# A nanobody against a Bacillaceae thioredoxin

The target was a thiol reductase thioredoxin from Bacillaceae: MIDWSNNDLNDLIARKQSGLFYLFTPMCGTCQVAGKMLTITEQLLQNLPIGKADLNFLPAVAEKYEIESVPCLLVFKKGELVDKLYAFHSVPYLLEQIQSYELQSQF

The starting binder was a nanobody of 116 residues: QLQLVESGGGLVQAGGSMRLSCAASGSIGGYTVGWHRQAPGKQRELVAAIFGGRTDYDDSVKGRFTISRDNTKNTVYLQMNSLKVEDTAVYYCARWVIGDRIETYWGQGTQVTVSS

The predicted pose of the binder on its target:
Amino acid sequence: MIDWSNNDLNDLIARKQSGLFYLFTPMCGTCQVAGKMLTITEQLLQNLPIGKADLNFLPAVAEKYEIESVPCLLVFKKGELVDKLYAFHSVPYLLEQIQSYELQSQF
Amino acid sequence: QLQLVESGGGLVQAGGSMRLSCAASGSIGGYTVGWHRQAPGKQRELVAAIFGGRTDYDDSVKGRFTISRDNTKNTVYLQMNSLKVEDTAVYYCARWVIGDRIETYWGQGTQVTVSS
């Protein structure tokens, strides 16, 4: 996963692209586990942008998307937020959930 | 309960400068703190934030505004230079707590009015 700034997220939205944005804090133990699962899941997904950021630096993002806790995965489809995931059960679970959004669909 | 009290607002001519202060009743070290503003009829928007040694600014204020803090005084500052009429708003101090729940603590706000 690549570190994203607010500008990287805004570019994805402005270009109406699909992608995932992972929000964490360094002192969050569950974020460490969720991050490892997402890294593995990323290797199983092709050409899907996946960024990450420490939410402490992004209060505007936390407010705009009404983020309730970390870890949090924001799901964007063609520049629009379509879901927020707070549960990171397993790599197979994440892969199935992410594929269900059809983020690389022609629609 | 954390209290945030803004001061330093008022009337200023365009091109002028103003410094806002926000006194906290508790610790601000280790937290993200910042300033928002709300013009009449608009949504509240982030102006500037600071966490650790890293600052972030809205594009409309970059190069004109500077956020800083003094952790020993539990105070955060906003130095506003080259003020424009569009900077007229109520300015709110904020502190974020990120954990099992994300909570934002708001001050009462201070009015900044920039006249042409």

The site considered here comprised the target's helical residues L55, N56, F57, P59, A60, A62 and E63, its strand residue D54, and its loop residues T25, I67, E68, S69 and V70. Nothing was measured at the bench: the structures and all effects on binding were computed predictions.

Each step mutated the parent, meaning the best design up to that point. Mutations always refer to the nanobody, which is numbered sequentially rather than by an antibody scheme.

## The CDR2 and CDR3 loops

Step 1 made I102→T in CDR3. The starting nanobody had no reliable placement on the target, so I102 had no assignable partners. The variant came out behind in the prediction and was set aside. It too lacked a settled position, leaving no contacts to explain the result.

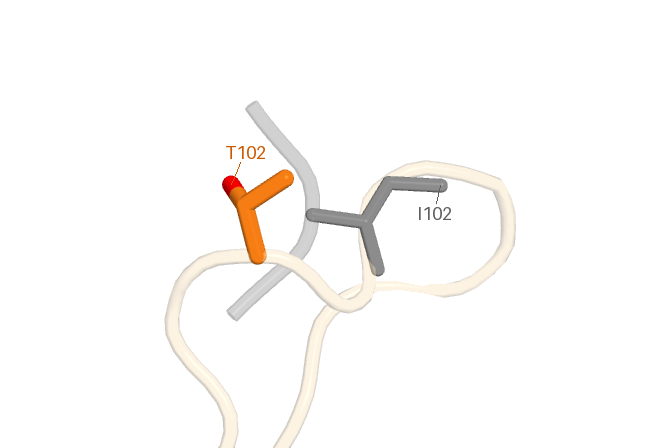
I102→T, with the old binder laid onto the new pose, the old side chain gray and the new orange; target residues, blue in other close-ups, are too distant to be drawn. These views use one predicted model apiece and draw its polar contacts as dashes; a bond that most other predictions lack is treated as absent in the text.

Step 2 tried D56→L in CDR2, exchanging an acidic residue of unknown contacts for a hydrophobic one. This was expected to reduce affinity. The docking remained uncertain, and the parent was kept.

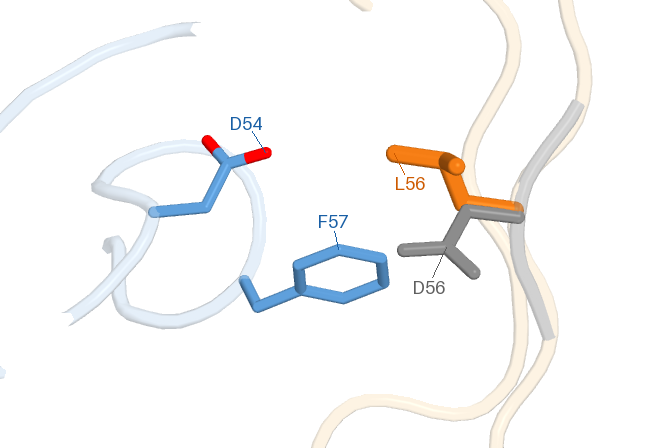
D56→L, with the old binder laid onto the new pose and target D54 and F57 shown.

In step 3, G99→L added a side chain to a CDR3 glycine that likewise had no defined partner. The prediction put it behind the parent. Leucine allows fewer backbone conformations than glycine, but without a dependable complex any such cause was conjecture.

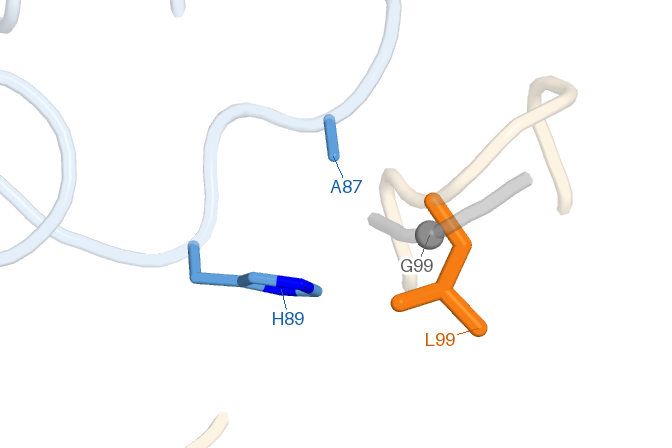
G99→L, with the old binder laid onto the new pose and target A87 and H89 shown.

Step 4 rewrote that same unplaced stretch as G99→Y + D100→W + R101→A. It also came out behind. Adding aromatic rings while removing charges gave the nanobody no clear seat, and the starting sequence remained the parent.

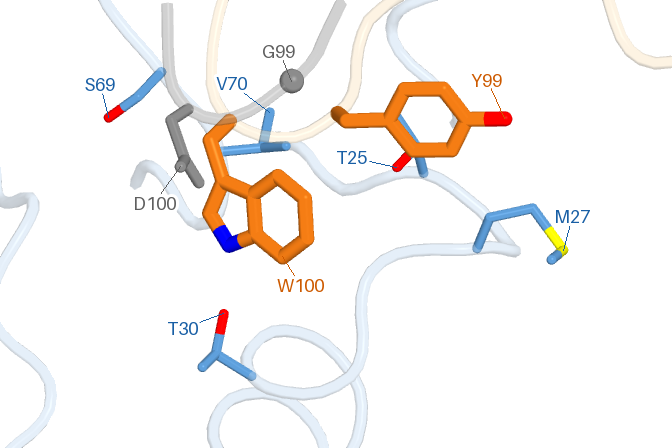
G99→Y + D100→W with target T25, M27, T30, S69 and V70.

## The helical face from N56 to E63

Step 5 made W96→Y at the base of CDR3, where the tryptophan had no established contacts. The mutation was expected to enhance affinity, and the variant became the parent. A defined complex now emerged, in which binder Y96 rested against target P59 and hydrogen-bonded to target E63. Aromatic rings pair well with proline, and the smaller ring with its terminal hydroxyl probably fitted this spot better than the indole.

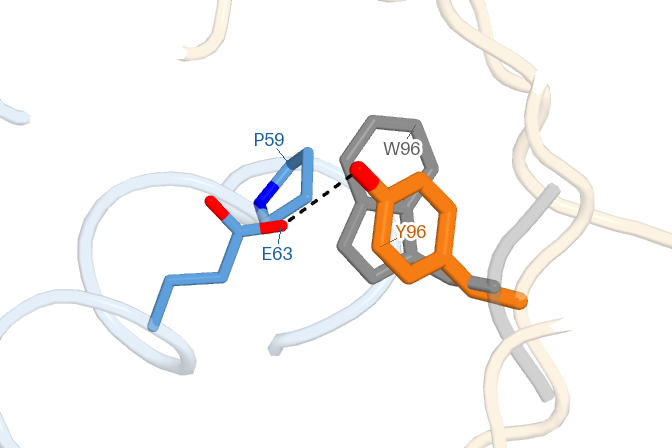
W96→Y with target P59 and E63.

Step 6 combined G30→D + F51→G + G53→T across CDR1 and CDR2. Neither glycine had touched the target consistently, while binder F51 had lain against target N56 and F57. The variant came out behind in the prediction and was dropped. It could no longer be placed reliably; loss of the ring was a plausible cause, though replacing the glycines might also have distorted the loops.

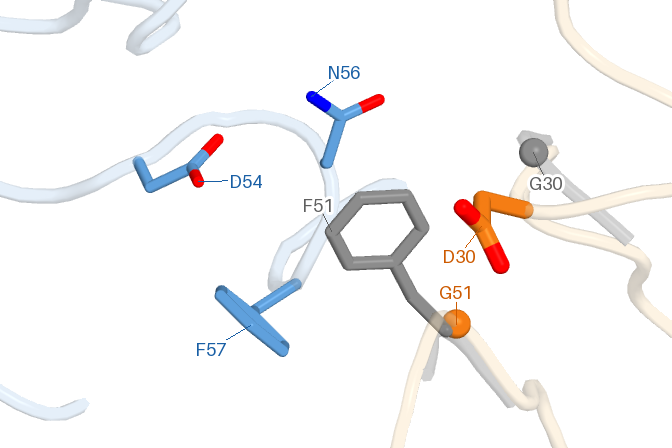
F51→G + G30→D, laid onto the parent's pose, with target D54, N56 and F57.

Step 7 introduced A49→V + I98→Q + G99→H. Binder A49 had contacted target P59, binder I98 had nestled among target T25, L55, N56 and V70, and binder G99 had shared a backbone hydrogen bond with target V70. Predicted affinity fell sharply, so the parent stayed. The complex lost its definition. A polar amide may have suited the partly hydrophobic surroundings of position 98 poorly, but added bulk at either other position could also have mattered.

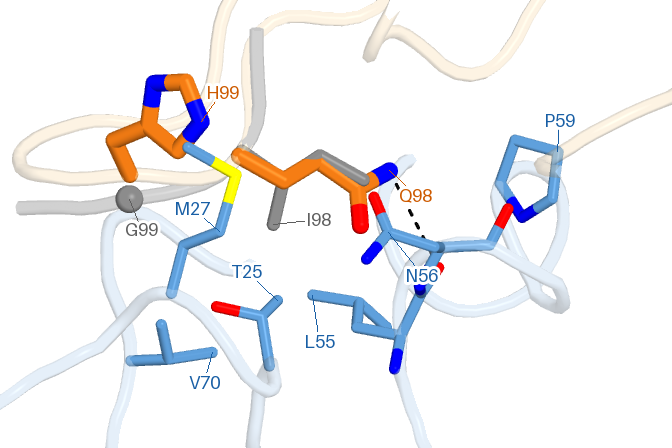
I98→Q + G99→H with target T25, M27, L55, N56, P59 and V70.

Step 8 brought together F51→Y + V97→D + D100→P. Binder F51 had met target N56 and F57, binder V97 had no lasting partner, and binder D100 had only grazed target E68, S69 and V70. This design came out ahead in the prediction, and all three mutations were carried forward.

Binder Y51 preserved the ring's packing, D97 made no stable contact, and the backbone of P100 hydrogen-bonded to target S69. Elsewhere, binder L46 lost its contact with target P59, and binder T32 lost its packing and earlier hydrogen bond with target N56, though in the new parent it bonded to that residue's backbone. Proline may have stiffened CDR3 in a useful shape, but its contribution was not isolated.

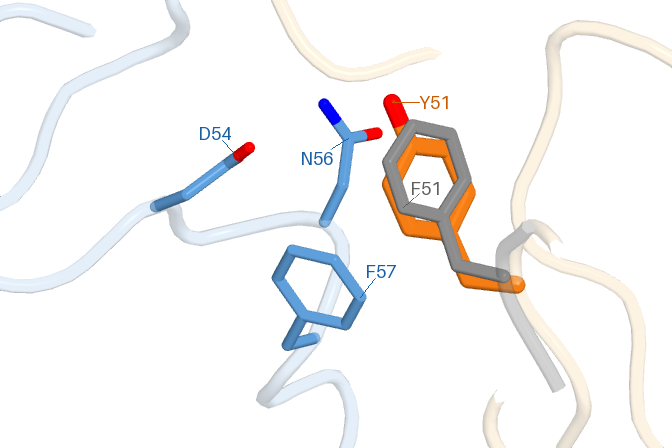
F51→Y with target D54, N56 and F57.

## The I67–V70 loop and the neighbouring helical residues

Step 9 applied I102→T to this parent. The isoleucine had lain along target I67, E68 and S69, its backbone hydrogen-bonded to that of E68. The mutation was expected to reduce affinity greatly and was not kept. No trustworthy placement remained, which suggested that this particular parent depended on the larger, nonpolar side chain to hold CDR3 against the target loop.

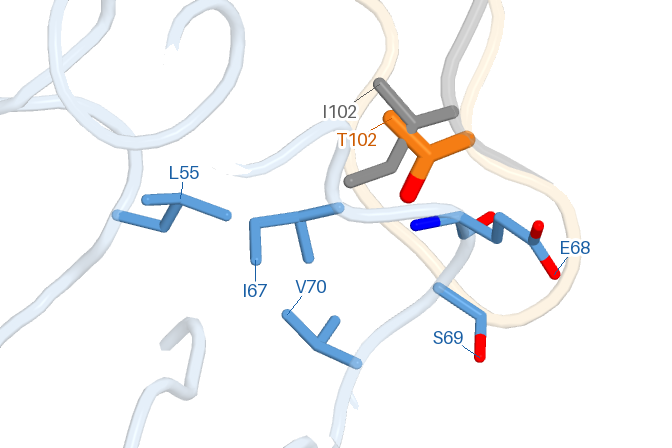
I102→T with target L55, I67, E68, S69 and V70.

Step 10 tested Y51→R + R54→A + Y96→V. In the parent, binder Y51 had covered target N56 and F57, binder R54 had also leaned on F57, and binder Y96 had met target P59. The variant came out far behind in the prediction, with no clear docking. Removing both rings and shortening the arginine probably stripped much of the packing from the helical face, although the loss could not be apportioned.

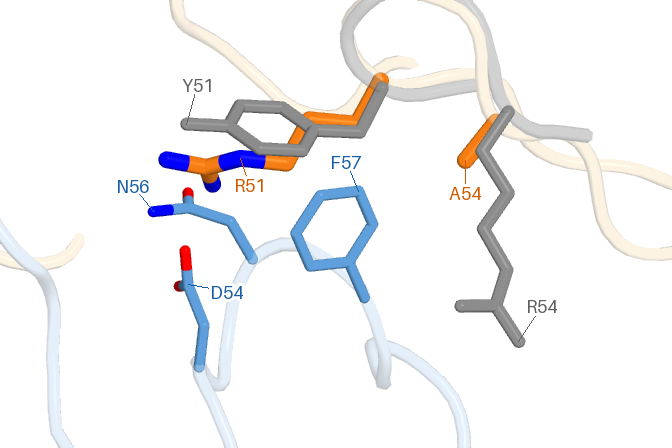
Y51→R + R54→A, laid onto the parent's pose, with target D54, N56 and F57.

In step 11 the mutations were T32→S + I98→Q + I102→Y. Binder T32 had bonded to the backbone of target N56 and touched target P59; binder I98 had sat by target L55 and V70, and binder I102 along target I67 to S69. A large drop in affinity was predicted, and the binding geometry became uncertain. Serine kept the hydroxyl but lacked threonine's methyl, glutamine added polarity, and tyrosine added bulk. Any of these might have spoiled a close fit.

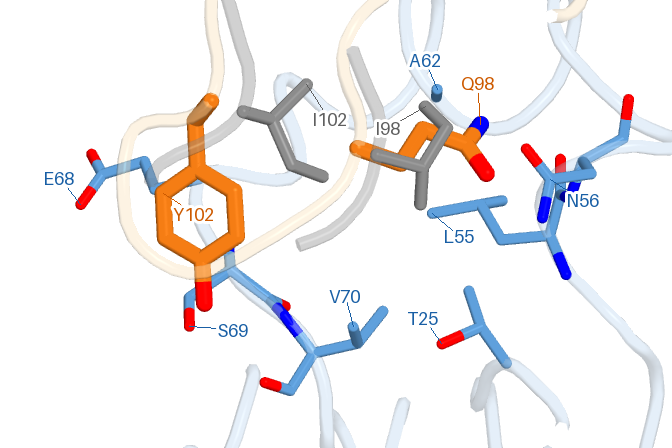
I98→Q + I102→Y, laid onto the parent's pose, with target T25, L55, N56, A62, E68, S69 and V70.

Step 12 made T32→M + Y96→W + G99→T in the same parent. Binder T32 and Y96 had both contacted target P59, while binder T32 and G99 had bonded to the target backbone at N56 and V70, respectively. The prediction left this variant far behind and without a settled position. Methionine had no hydroxyl to offer, and threonine may have constrained the former glycine position. Tryptophan at 96 had already been less favored than tyrosine in step 5.

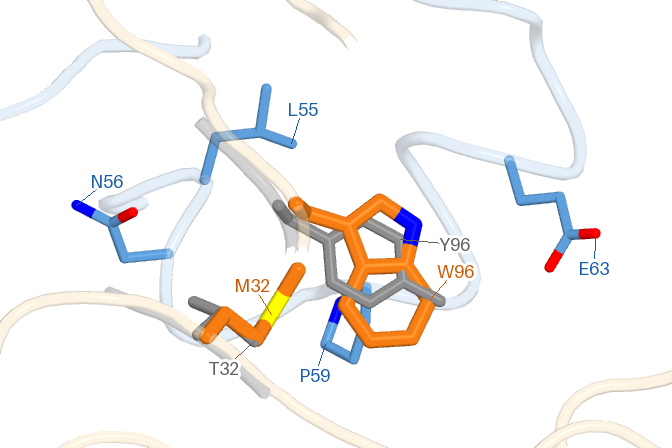
Y96→W + T32→M with target L55, N56, P59 and E63.

Step 13 examined R54→F + Y96→R + I98→W. The old residues had rested, in that order, on target F57, on target P59 and in the target patch around L55 and V70. The combination was expected to reduce affinity substantially, and its contacts could not be resolved. Tryptophan may have been too large for the space at 98, or arginine a poor substitute for the ring at 96.

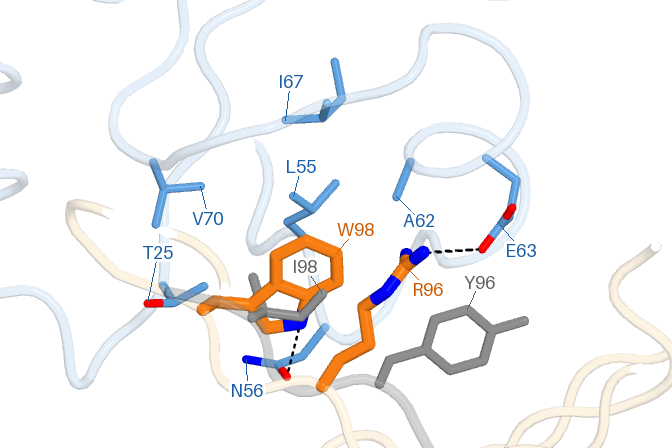
I98→W + Y96→R with target T25, L55, N56, A62, E63, I67 and V70.

Step 14 turned to T32→Q + R54→Y + G99→L, replacing the binder residues bonded to the backbones of target N56 and V70, along with the arginine beside target F57. It came out far behind in the prediction, and no reliable complex formed. Bonding to a backbone requires close approach, which the larger side chains at 32 and 99 may have obstructed; the tyrosine's role was unknown.

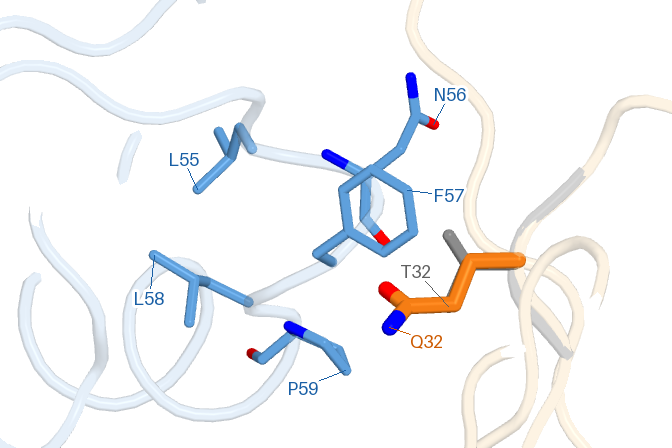
T32→Q, laid onto the parent's pose, with target L55, N56, F57, L58 and P59.

Step 15 altered CDR3 with I98→L + G99→S + R101→G. Binder I98 had packed among target T25, L55, N56 and V70, binder G99 had bonded to V70, and binder R101 had merely brushed target E68 and S69. Affinity was expected to fall steeply, leaving the step 8 design as parent. The variant's placement was unclear. Leucine retained hydrophobicity, so the cause may have been its different branching or a change in loop shape from the other mutations.

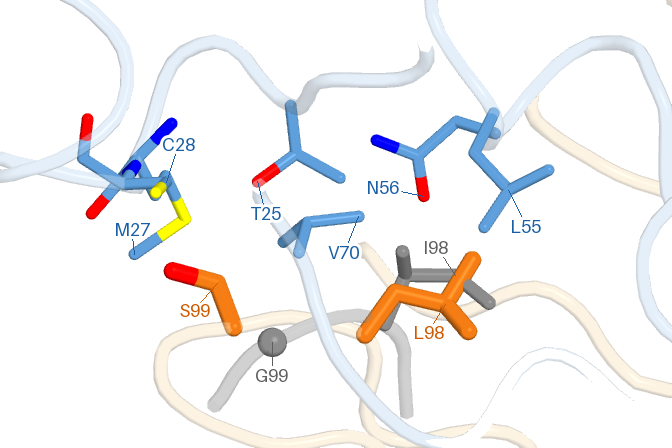
I98→L + G99→S with target T25, M27, C28, L55, N56 and V70.

Step 16 joined V33→M + I102→T + E103→K. Binder V33 and E103 had no persistent target contacts, whereas binder I102 had run along target I67, E68 and S69. The variant came out ahead in the prediction and replaced the parent.

Binder T102 kept the packing on target I67 and E68 and the backbone bond to E68, but no longer rested on S69. Binder T104 and framework W106 gained packing against target E63, to which T104 also hydrogen-bonded. Since I102→T alone had set this same parent far back, M33, K103 or both apparently changed its context. Neither held a steady target contact, so they may have acted by repositioning the end of CDR3.

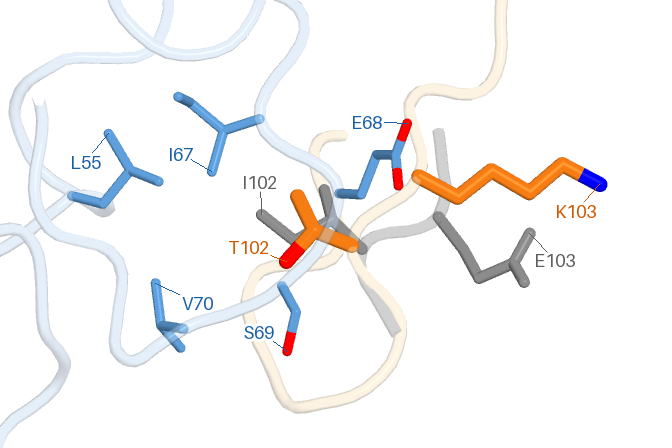
I102→T + E103→K with target L55, I67, E68, S69 and V70.

## The interface as a whole

The best design was that of step 16: QLQLVESGGGLVQAGGSMRLSCAASGSIGGYTMGWHRQAPGKQRELVAAIYGGRTDYDDSVKGRFTISRDNTKNTVYLQMNSLKVEDTAVYYCARYDIGPRTKTYWGQGTQVTVSS

It carried V33→M + F51→Y + W96→Y + V97→D + D100→P + I102→T + E103→K and came out far ahead of the start in the prediction, although confidence in its modelled interface was only moderate.

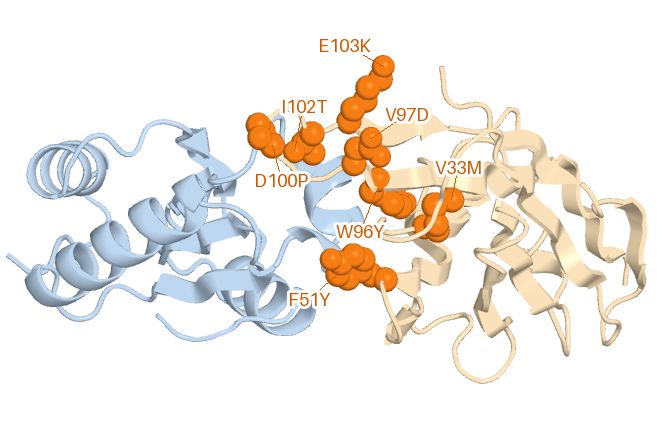
The final complex, with the target pale blue, the binder pale orange and side chains that differ from the start as orange spheres.

On the target's helical face, the predictions favored aromatic packing supported by hydroxyl groups. Binder Y96, the only gain isolated by a single mutation, lay on target P59 and E63. Binder Y51 packed against target N56 and F57 and hydrogen-bonded to N56. Compact threonines at binder positions 32 and 104 bonded to the target's N56 backbone and E63, respectively. Around them, binder R54 met target F57, binder L46 met target P59 and A60, and binder W106 met target E63.

Along the target loop, the predictions favored a hydrophobic isoleucine at binder position 98, followed by a close-lying backbone: binder G99, P100 and T102 bonded to target V70, S69 and E68, respectively. Position 102 accepted isoleucine, with threonine favored only in the company of M33 and K103.

The predictions argued against removing the rings at binder positions 51 and 96, giving position 99 a side chain, or replacing T32, R54 or I98. Most of that evidence came from combined mutations, so it supported preserving these residues as a group more firmly than any one of them alone.